# Side-chain swaps in a nanobody against a DUF4160 protein

The target was a DUF4160 domain-containing protein from unclassified Deltaproteobacteria. Its site spanned a helical face and neighbouring strands and loops, mixing hydrophobic and polar side chains.

Target sequence: MEIYDVSKSARYPEGVKYGLILTEPKTGKQVLMDNHHPKGPHIHINDQELSYEYIDEKKLIKDFKKLVLINMEVKI

Starting nanobody: QVQLVETGGGLVQAGGSLRLSCATSGFDLNNPISGWYRQAPGKERELVASILSESNINYADSVKGRFTISRDNAKNTISLEMNSLKPDDTAVYYCNIFDGLSPNSDNWGQGTQVTVSS

Folding the sequences together gives this model.
Amino acid sequence: MEIYDVSKSARYPEGVKYGLILTEPKTGKQVLMDNHHPKGPHIHINDQELSYEYIDEKKLIKDFKKLVLINMEVKI
Amino acid sequence: QVQLVETGGGLVQAGGSLRLSCATSGFDLNNPISGWYRQAPGKERELVASILSESNINYADSVKGRFTISRDNAKNTISLEMNSLKPDDTAVYYCNIFDGLSPNSDNWGQGTQVTVSS
Repeated sequence: MEIYDVSKSARYPEGVKYGLILTEPKTGKQVLMDNHHPKGPHIHINDQELSYEYIDEKKLIKDFKKLVLINMEVKI
Repeated sequence: QVQLVETGGGLVQAGGSLRLSCATSGFDLNNPISGWYRQAPGKERELVASILSESNINYADSVKGRFTISRDNAKNTISLEMNSLKPDDTAVYYCNIFDGLSPNSDNWGQGTQVTVSS
């Protein structure tokens, strides 16, 4: 889990760079949330990709925990 | 704003069946990640079933083989068919969707009570 403050720019209008990932070793199930380029803000959950809008760090972490629960039935 | 309305709960004898329905609105996603949760008195809300896509559906171990989650995107409804009900299934049932474009992560409805008598 990595969350960095960065200068706001066209590439990082949120003023933050983040990458949150959890992979379940036994199943290969994965939740990834990052805003790295070229895709920008997105969610990767197993074989699906979804749009994401960053609001703040607290919501980001809450959303990540919710996706992990939904996908892997693990409460973190 | 996402809105969720659960219906179909009631009192049923053990071994019986119920079908819960969830009307969803206030979002623009065609295939929102969806789930059914339940909360018994004095317990935390727990995930019962989730549908991420037609090929990615998960169930809690306690309900596998008895419950079936489904989603009708044309009607914006999420359903939970519950068979072989047990007293331990007694809880308030909630539906929920995940929408990464929504500013609010904790938008819950009132839920629907399911009571299973022995």

All structures and binding outcomes here were predicted computationally, and none was measured. Residues are numbered sequentially along each chain, not by an antibody scheme. Each step was compared with the current lead, initially the starting nanobody.

## Asparagine 58 to lysine, phenylalanine 98 to leucine, glycine 100 to phenylalanine, leucine 101 to asparagine

These swaps were predicted to be affinity-reducing. In CDR3, Phe100 took over target Ile43, Asp63 and Leu67 from position 98, while Asn101 lacked leucine's packing against target Tyr52. In CDR2, position 58 lost its hydrogen bond to target Lys29. No single swap could be blamed.

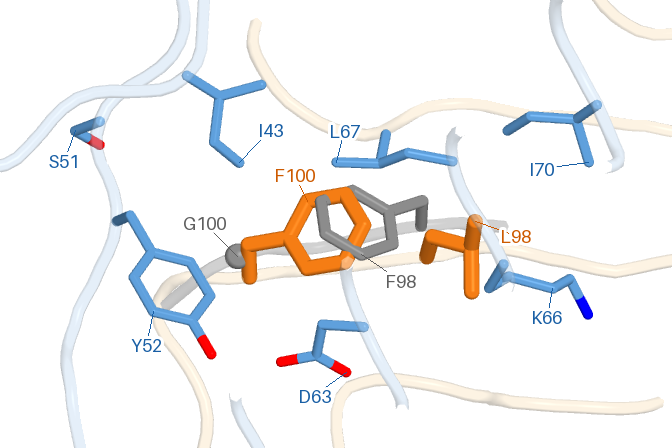
Glycine 100 to phenylalanine and phenylalanine 98 to leucine (old side chains gray, new orange), with target Ile43, Asp63 and Leu67 in blue. Dashes in these pictures mark polar contacts in a single prediction; the text counts only contacts that most of the models share.

## Serine 50 to phenylalanine

The predicted binding outlook was strongly negative. Ser50 in CDR2 had rested against target Ile70 and hydrogen-bonded to its backbone. The variant could not be placed reliably, suggesting too little room for a ring.

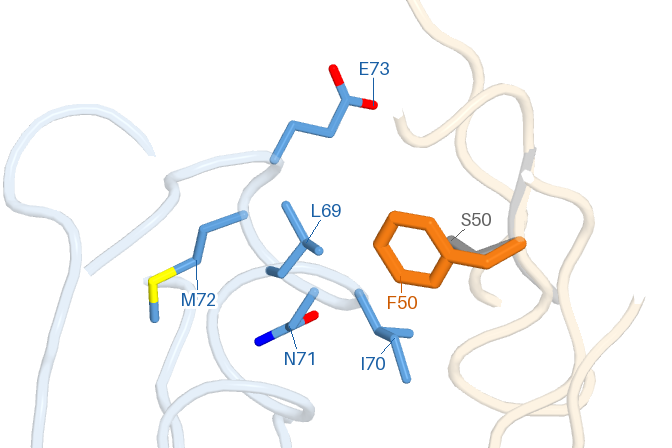
Serine 50 to phenylalanine, overlaid on the earlier pose, with target Leu69, Ile70 and Asn71.

## Serine 53 to leucine, aspartate 106 to isoleucine

This pair was a large loss for modelled binding. Binder Ser53 had only grazed target Gln48, but Asp106 in CDR3 had formed a salt bridge with target Lys62. Removing that charge may explain why no dependable complex emerged.

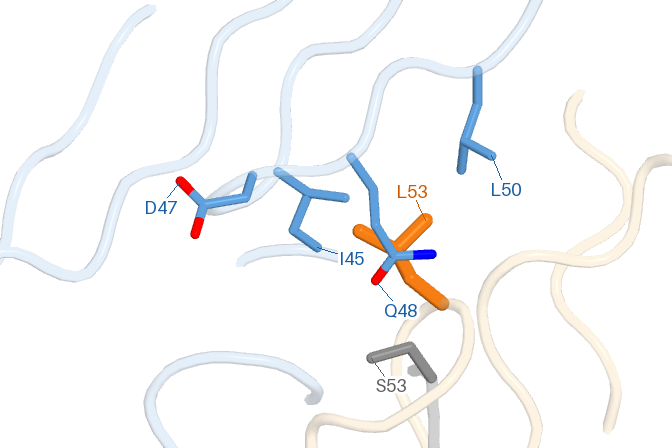
Serine 53 to leucine, overlaid on the earlier pose, with target Ile45, Gln48 and Leu50.

## Glycine 100 to proline, serine 102 to arginine, asparagine 104 to lysine, aspartate 106 to threonine

This binder was expected to grip far less firmly than the current lead, and its placement was uncertain. Proline lacks a backbone NH and could have disrupted Gly100's backbone pairing with target Glu53. The other swaps made CDR3 more positive near target Lys59 and Lys62, possibly causing repulsion.

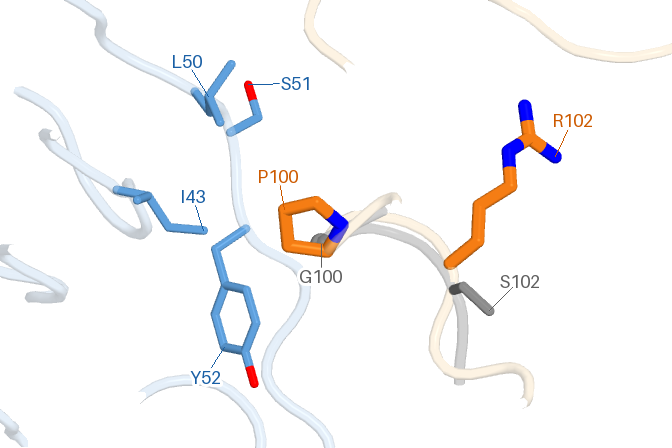
Glycine 100 to proline and serine 102 to arginine, with target Ile43, Leu50, Ser51 and Tyr52.

## Leucine 52 to asparagine

The swap was predicted to be sharply affinity-reducing. Leu52 in CDR2 had lain against target Ile45, Ile70 and Asn71. A polar amide probably covered this largely hydrophobic patch poorly, and no convincing binding mode remained.

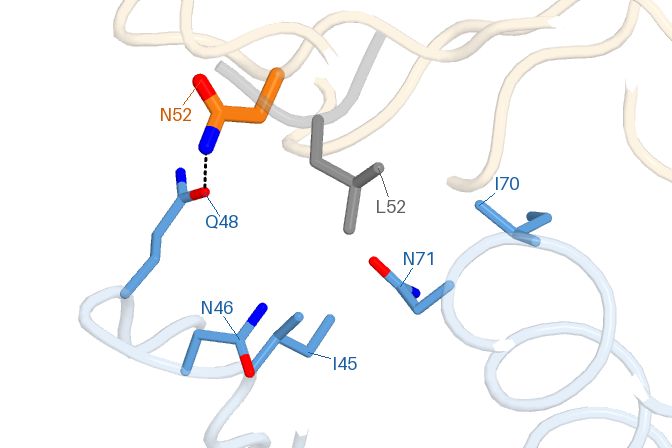
Leucine 52 to asparagine, with target Ile45, Ile70 and Asn71.

## Leucine 52 to asparagine, asparagine 58 to isoleucine

The computed outlook was again strongly negative, with no reliable pose. Isoleucine could not reproduce the polar bonding of binder Asn58 to target Lys29 and Ile70, but the swap at 52 had already been damaging alone.

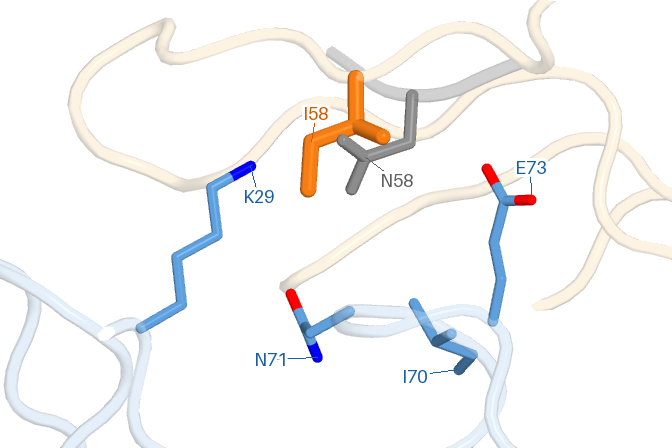
Asparagine 58 to isoleucine, with target Lys29, Ile70 and Glu73.

## Asparagine 58 to lysine, glycine 100 to phenylalanine, leucine 101 to isoleucine, serine 102 to leucine

The set was a predicted loss for binding. Binder Phe100 reached target Ile43, Leu50, Tyr52 and Leu67, but the backbone pairing with target Glu53 disappeared. Binder positions 101 and 102 kept only glancing contact, and Ile33 in CDR1 left target Ile45 and Leu50. The ring may have displaced its neighbours.

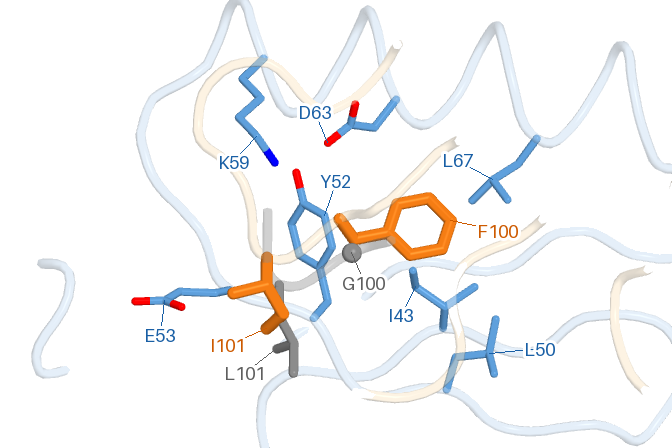
Glycine 100 to phenylalanine and leucine 101 to isoleucine, with target Ile43, Tyr52 and Glu53.

## Glutamate 54 to serine

The variant was expected to grip about as firmly as the current lead and was not kept. Neither side chain at this CDR2 position engaged the target consistently.

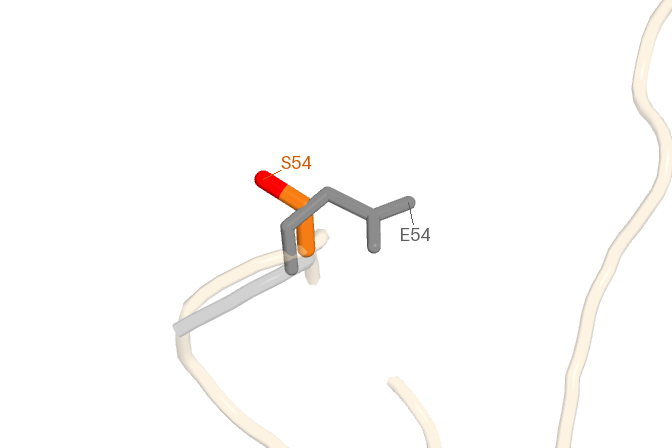
Glutamate 54 to serine, with no target residue close enough to draw.

## Serine 53 to asparagine

This swap was computed to be roughly affinity-neutral and was set aside. The longer Asn53 hydrogen-bonded to target Gln48, while binder Leu52 lost its backbone bond to that residue, plausibly an even trade.

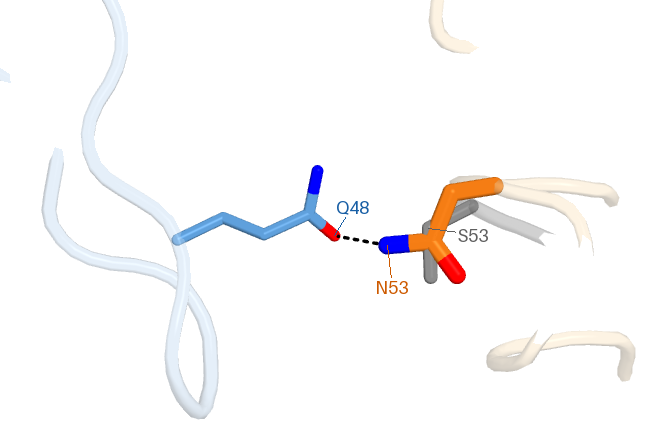
Serine 53 to asparagine, with target Gln48.

## Asparagine 31 to histidine

The predicted outlook was positive, and this variant became the current lead. Asn31 in CDR1 had made no lasting contact, and histidine only brushed target Leu50, so the benefit was probably indirect. Binder Tyr37 and Ser53 gained hydrogen bonds to target Lys66 and Gln48, respectively, although binder Ser50 lost its bond to target Ile70.

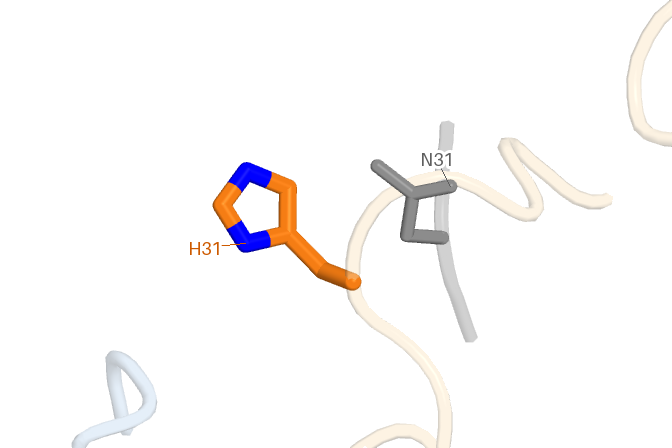
Asparagine 31 to histidine, with the old binder overlaid on the new pose and no target residue near enough to draw.

## Leucine 52 to isoleucine, phenylalanine 98 to isoleucine, glycine 100 to alanine, proline 103 to phenylalanine

Together these were a large loss for predicted binding and left no trustworthy pose. Binder Leu52 had covered target Ile45 and Ile70, Phe98 had lain along the target helix, and Gly100 had bonded to target Glu53 and Lys59. All the replacements were nonpolar, suggesting that shape mattered as well as hydrophobicity.

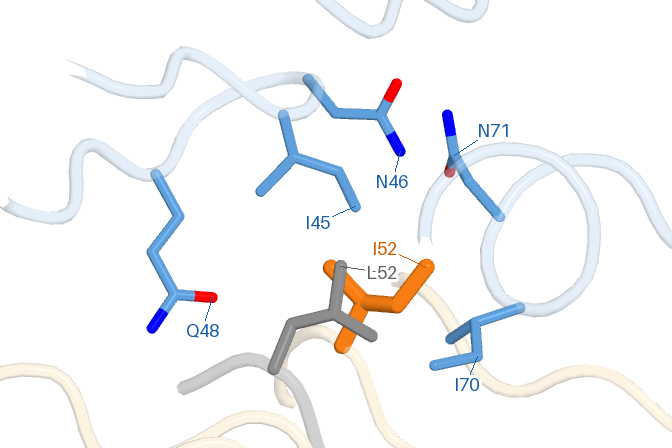
Leucine 52 to isoleucine, with target Ile45, Gln48 and Ile70.

## Asparagine 58 to lysine

The modelled grip was about as firm as the current lead's, and the swap was not adopted. Binder Asn58 by now made only marginal contacts. Lysine packed against target Asn71 but sat near the like charge of target Lys29, effects that may have cancelled.

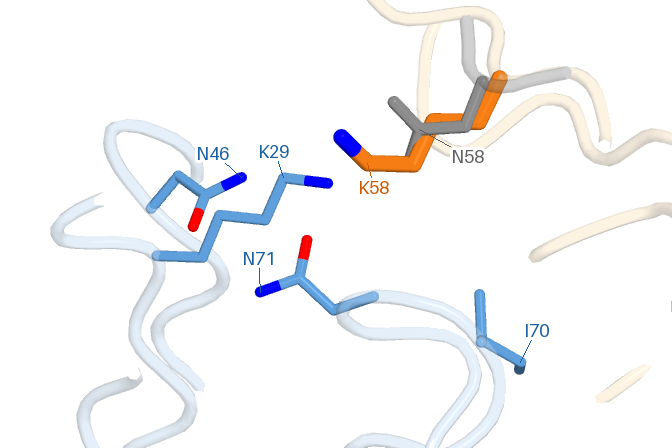
Asparagine 58 to lysine, with target Lys29, Ile70 and Asn71.

## Serine 53 to arginine, leucine 101 to arginine

The pair was predicted to be affinity-enhancing and was carried forward. Binder Arg53 kept the hydrogen bond to target Gln48 and added one to the backbone of target Glu49, as suits a long hydrogen-bond donor. Arg101 in CDR3 retained target Ser51 but lost Tyr52, while binder Leu52 traded target Ile70 for Gln48 and Leu50. Neither swap was tested alone.

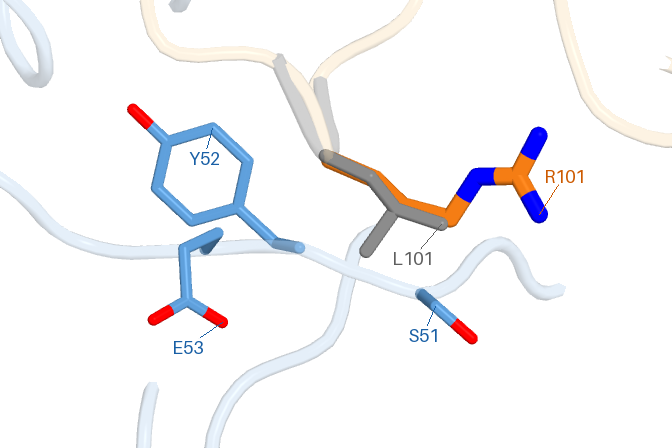
Leucine 101 to arginine, with target Ser51, Tyr52 and Glu53.

## Proline 32 to alanine, serine 50 to glycine, asparagine 56 to tryptophan, asparagine 58 to lysine

The computed outlook was positive, and all four swaps entered the current lead. Where Asn56 in CDR2 had skimmed the surface, tryptophan covered target Ile45 and Ile70 and hydrogen-bonded to Asn71, fitting roles for a broad ring with an NH group. Binder Lys58 formed a salt bridge with target Glu73. Binder Ala32 grazed target Leu50, and Gly50 gave up serine's faint contact with target Ile70. The gain belonged to the set as a whole.

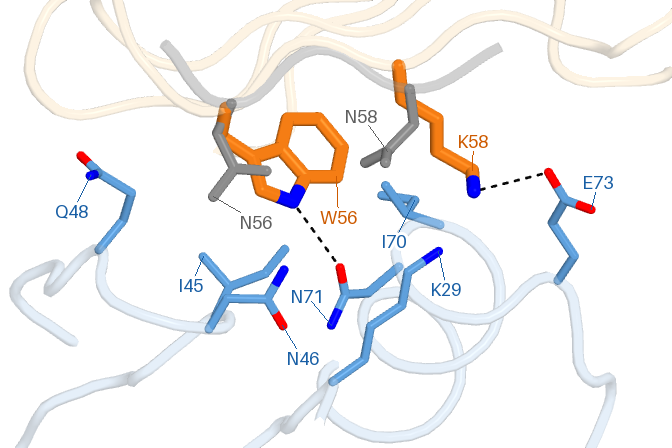
Asparagine 56 to tryptophan and asparagine 58 to lysine, with target Ile45, Ile70, Asn71 and Glu73.

## Histidine 31 to asparagine, arginine 53 to serine, glycine 100 to phenylalanine, arginine 101 to leucine

This step was a large loss for modelled binding. Binder Asn31, Phe100 and Leu101 all added packing, but the hydrogen bonds from binder positions 53 and 37 to target Glu49 and Lys66 vanished, as did the salt bridge to target Glu73. Undoing earlier gains, adding the ring, or both could have been responsible.

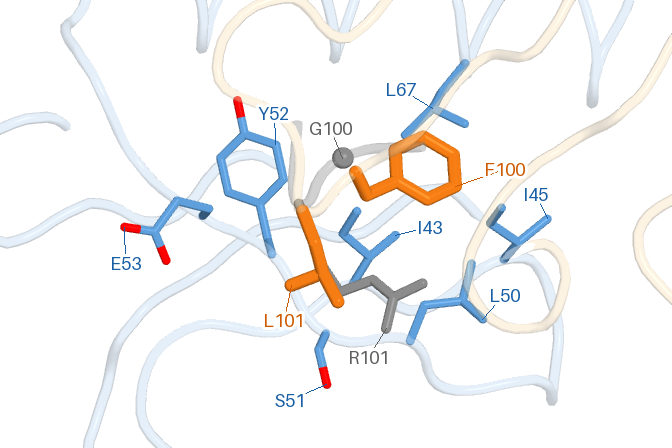
Glycine 100 to phenylalanine and arginine 101 to leucine, with target Ile43, Leu50, Ser51 and Tyr52.

## Tryptophan 56 to arginine

The resulting binder was expected to grip far less firmly than the current lead. Arginine formed a salt bridge with target Asp47 but abandoned target Ile45, Ile70 and Asn71. This lone swap suggested that a charge pair could not replace the ring's packing.

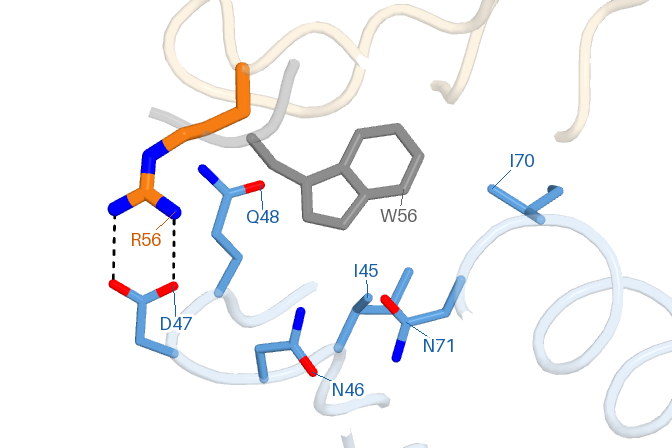
Tryptophan 56 to arginine, with target Ile45, Asp47, Ile70 and Asn71.

## The final design and what the predictions favored

The best design carried His31, Ala32, Gly50, Arg53, Trp56, Lys58 and Arg101, and its predicted binding was far better than that of the starting nanobody.

Final sequence: QVQLVETGGGLVQAGGSLRLSCATSGFDLNHAISGWYRQAPGKERELVAGILRESWIKYADSVKGRFTISRDNAKNTISLEMNSLKPDDTAVYYCNIFDGRSPNSDNWGQGTQVTVSS

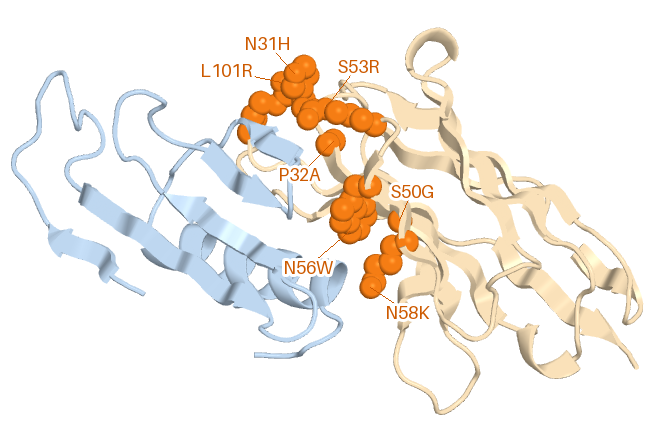
The final complex, with the target pale blue, the binder pale orange and the changed side chains as orange spheres.

In CDR2, the predictions favored a large aromatic at 56 over target Ile45 and Ile70, leucine at 52 against target Leu50, and a long hydrogen-bond donor at 53 for target Gln48 and Glu49. Position 50 was best kept small. Binder Lys58 paired with target Glu73 in the final setting but had been neutral alone.

In CDR3, every lead kept Phe98 against the target helix, Gly100 paired with the backbone of target Glu53, and the acidic Asp106, which met target Lys62 at the start and Lys66 at the end. Histidine at binder position 31 was also favored, despite little direct contact.

The predictions argued most directly against phenylalanine at binder position 50, asparagine at 52 and arginine at 56. Replacing binder Phe98, Gly100 or Asp106 always accompanied weaker predicted binding, even when new packing appeared, although those swaps were tried only in combinations.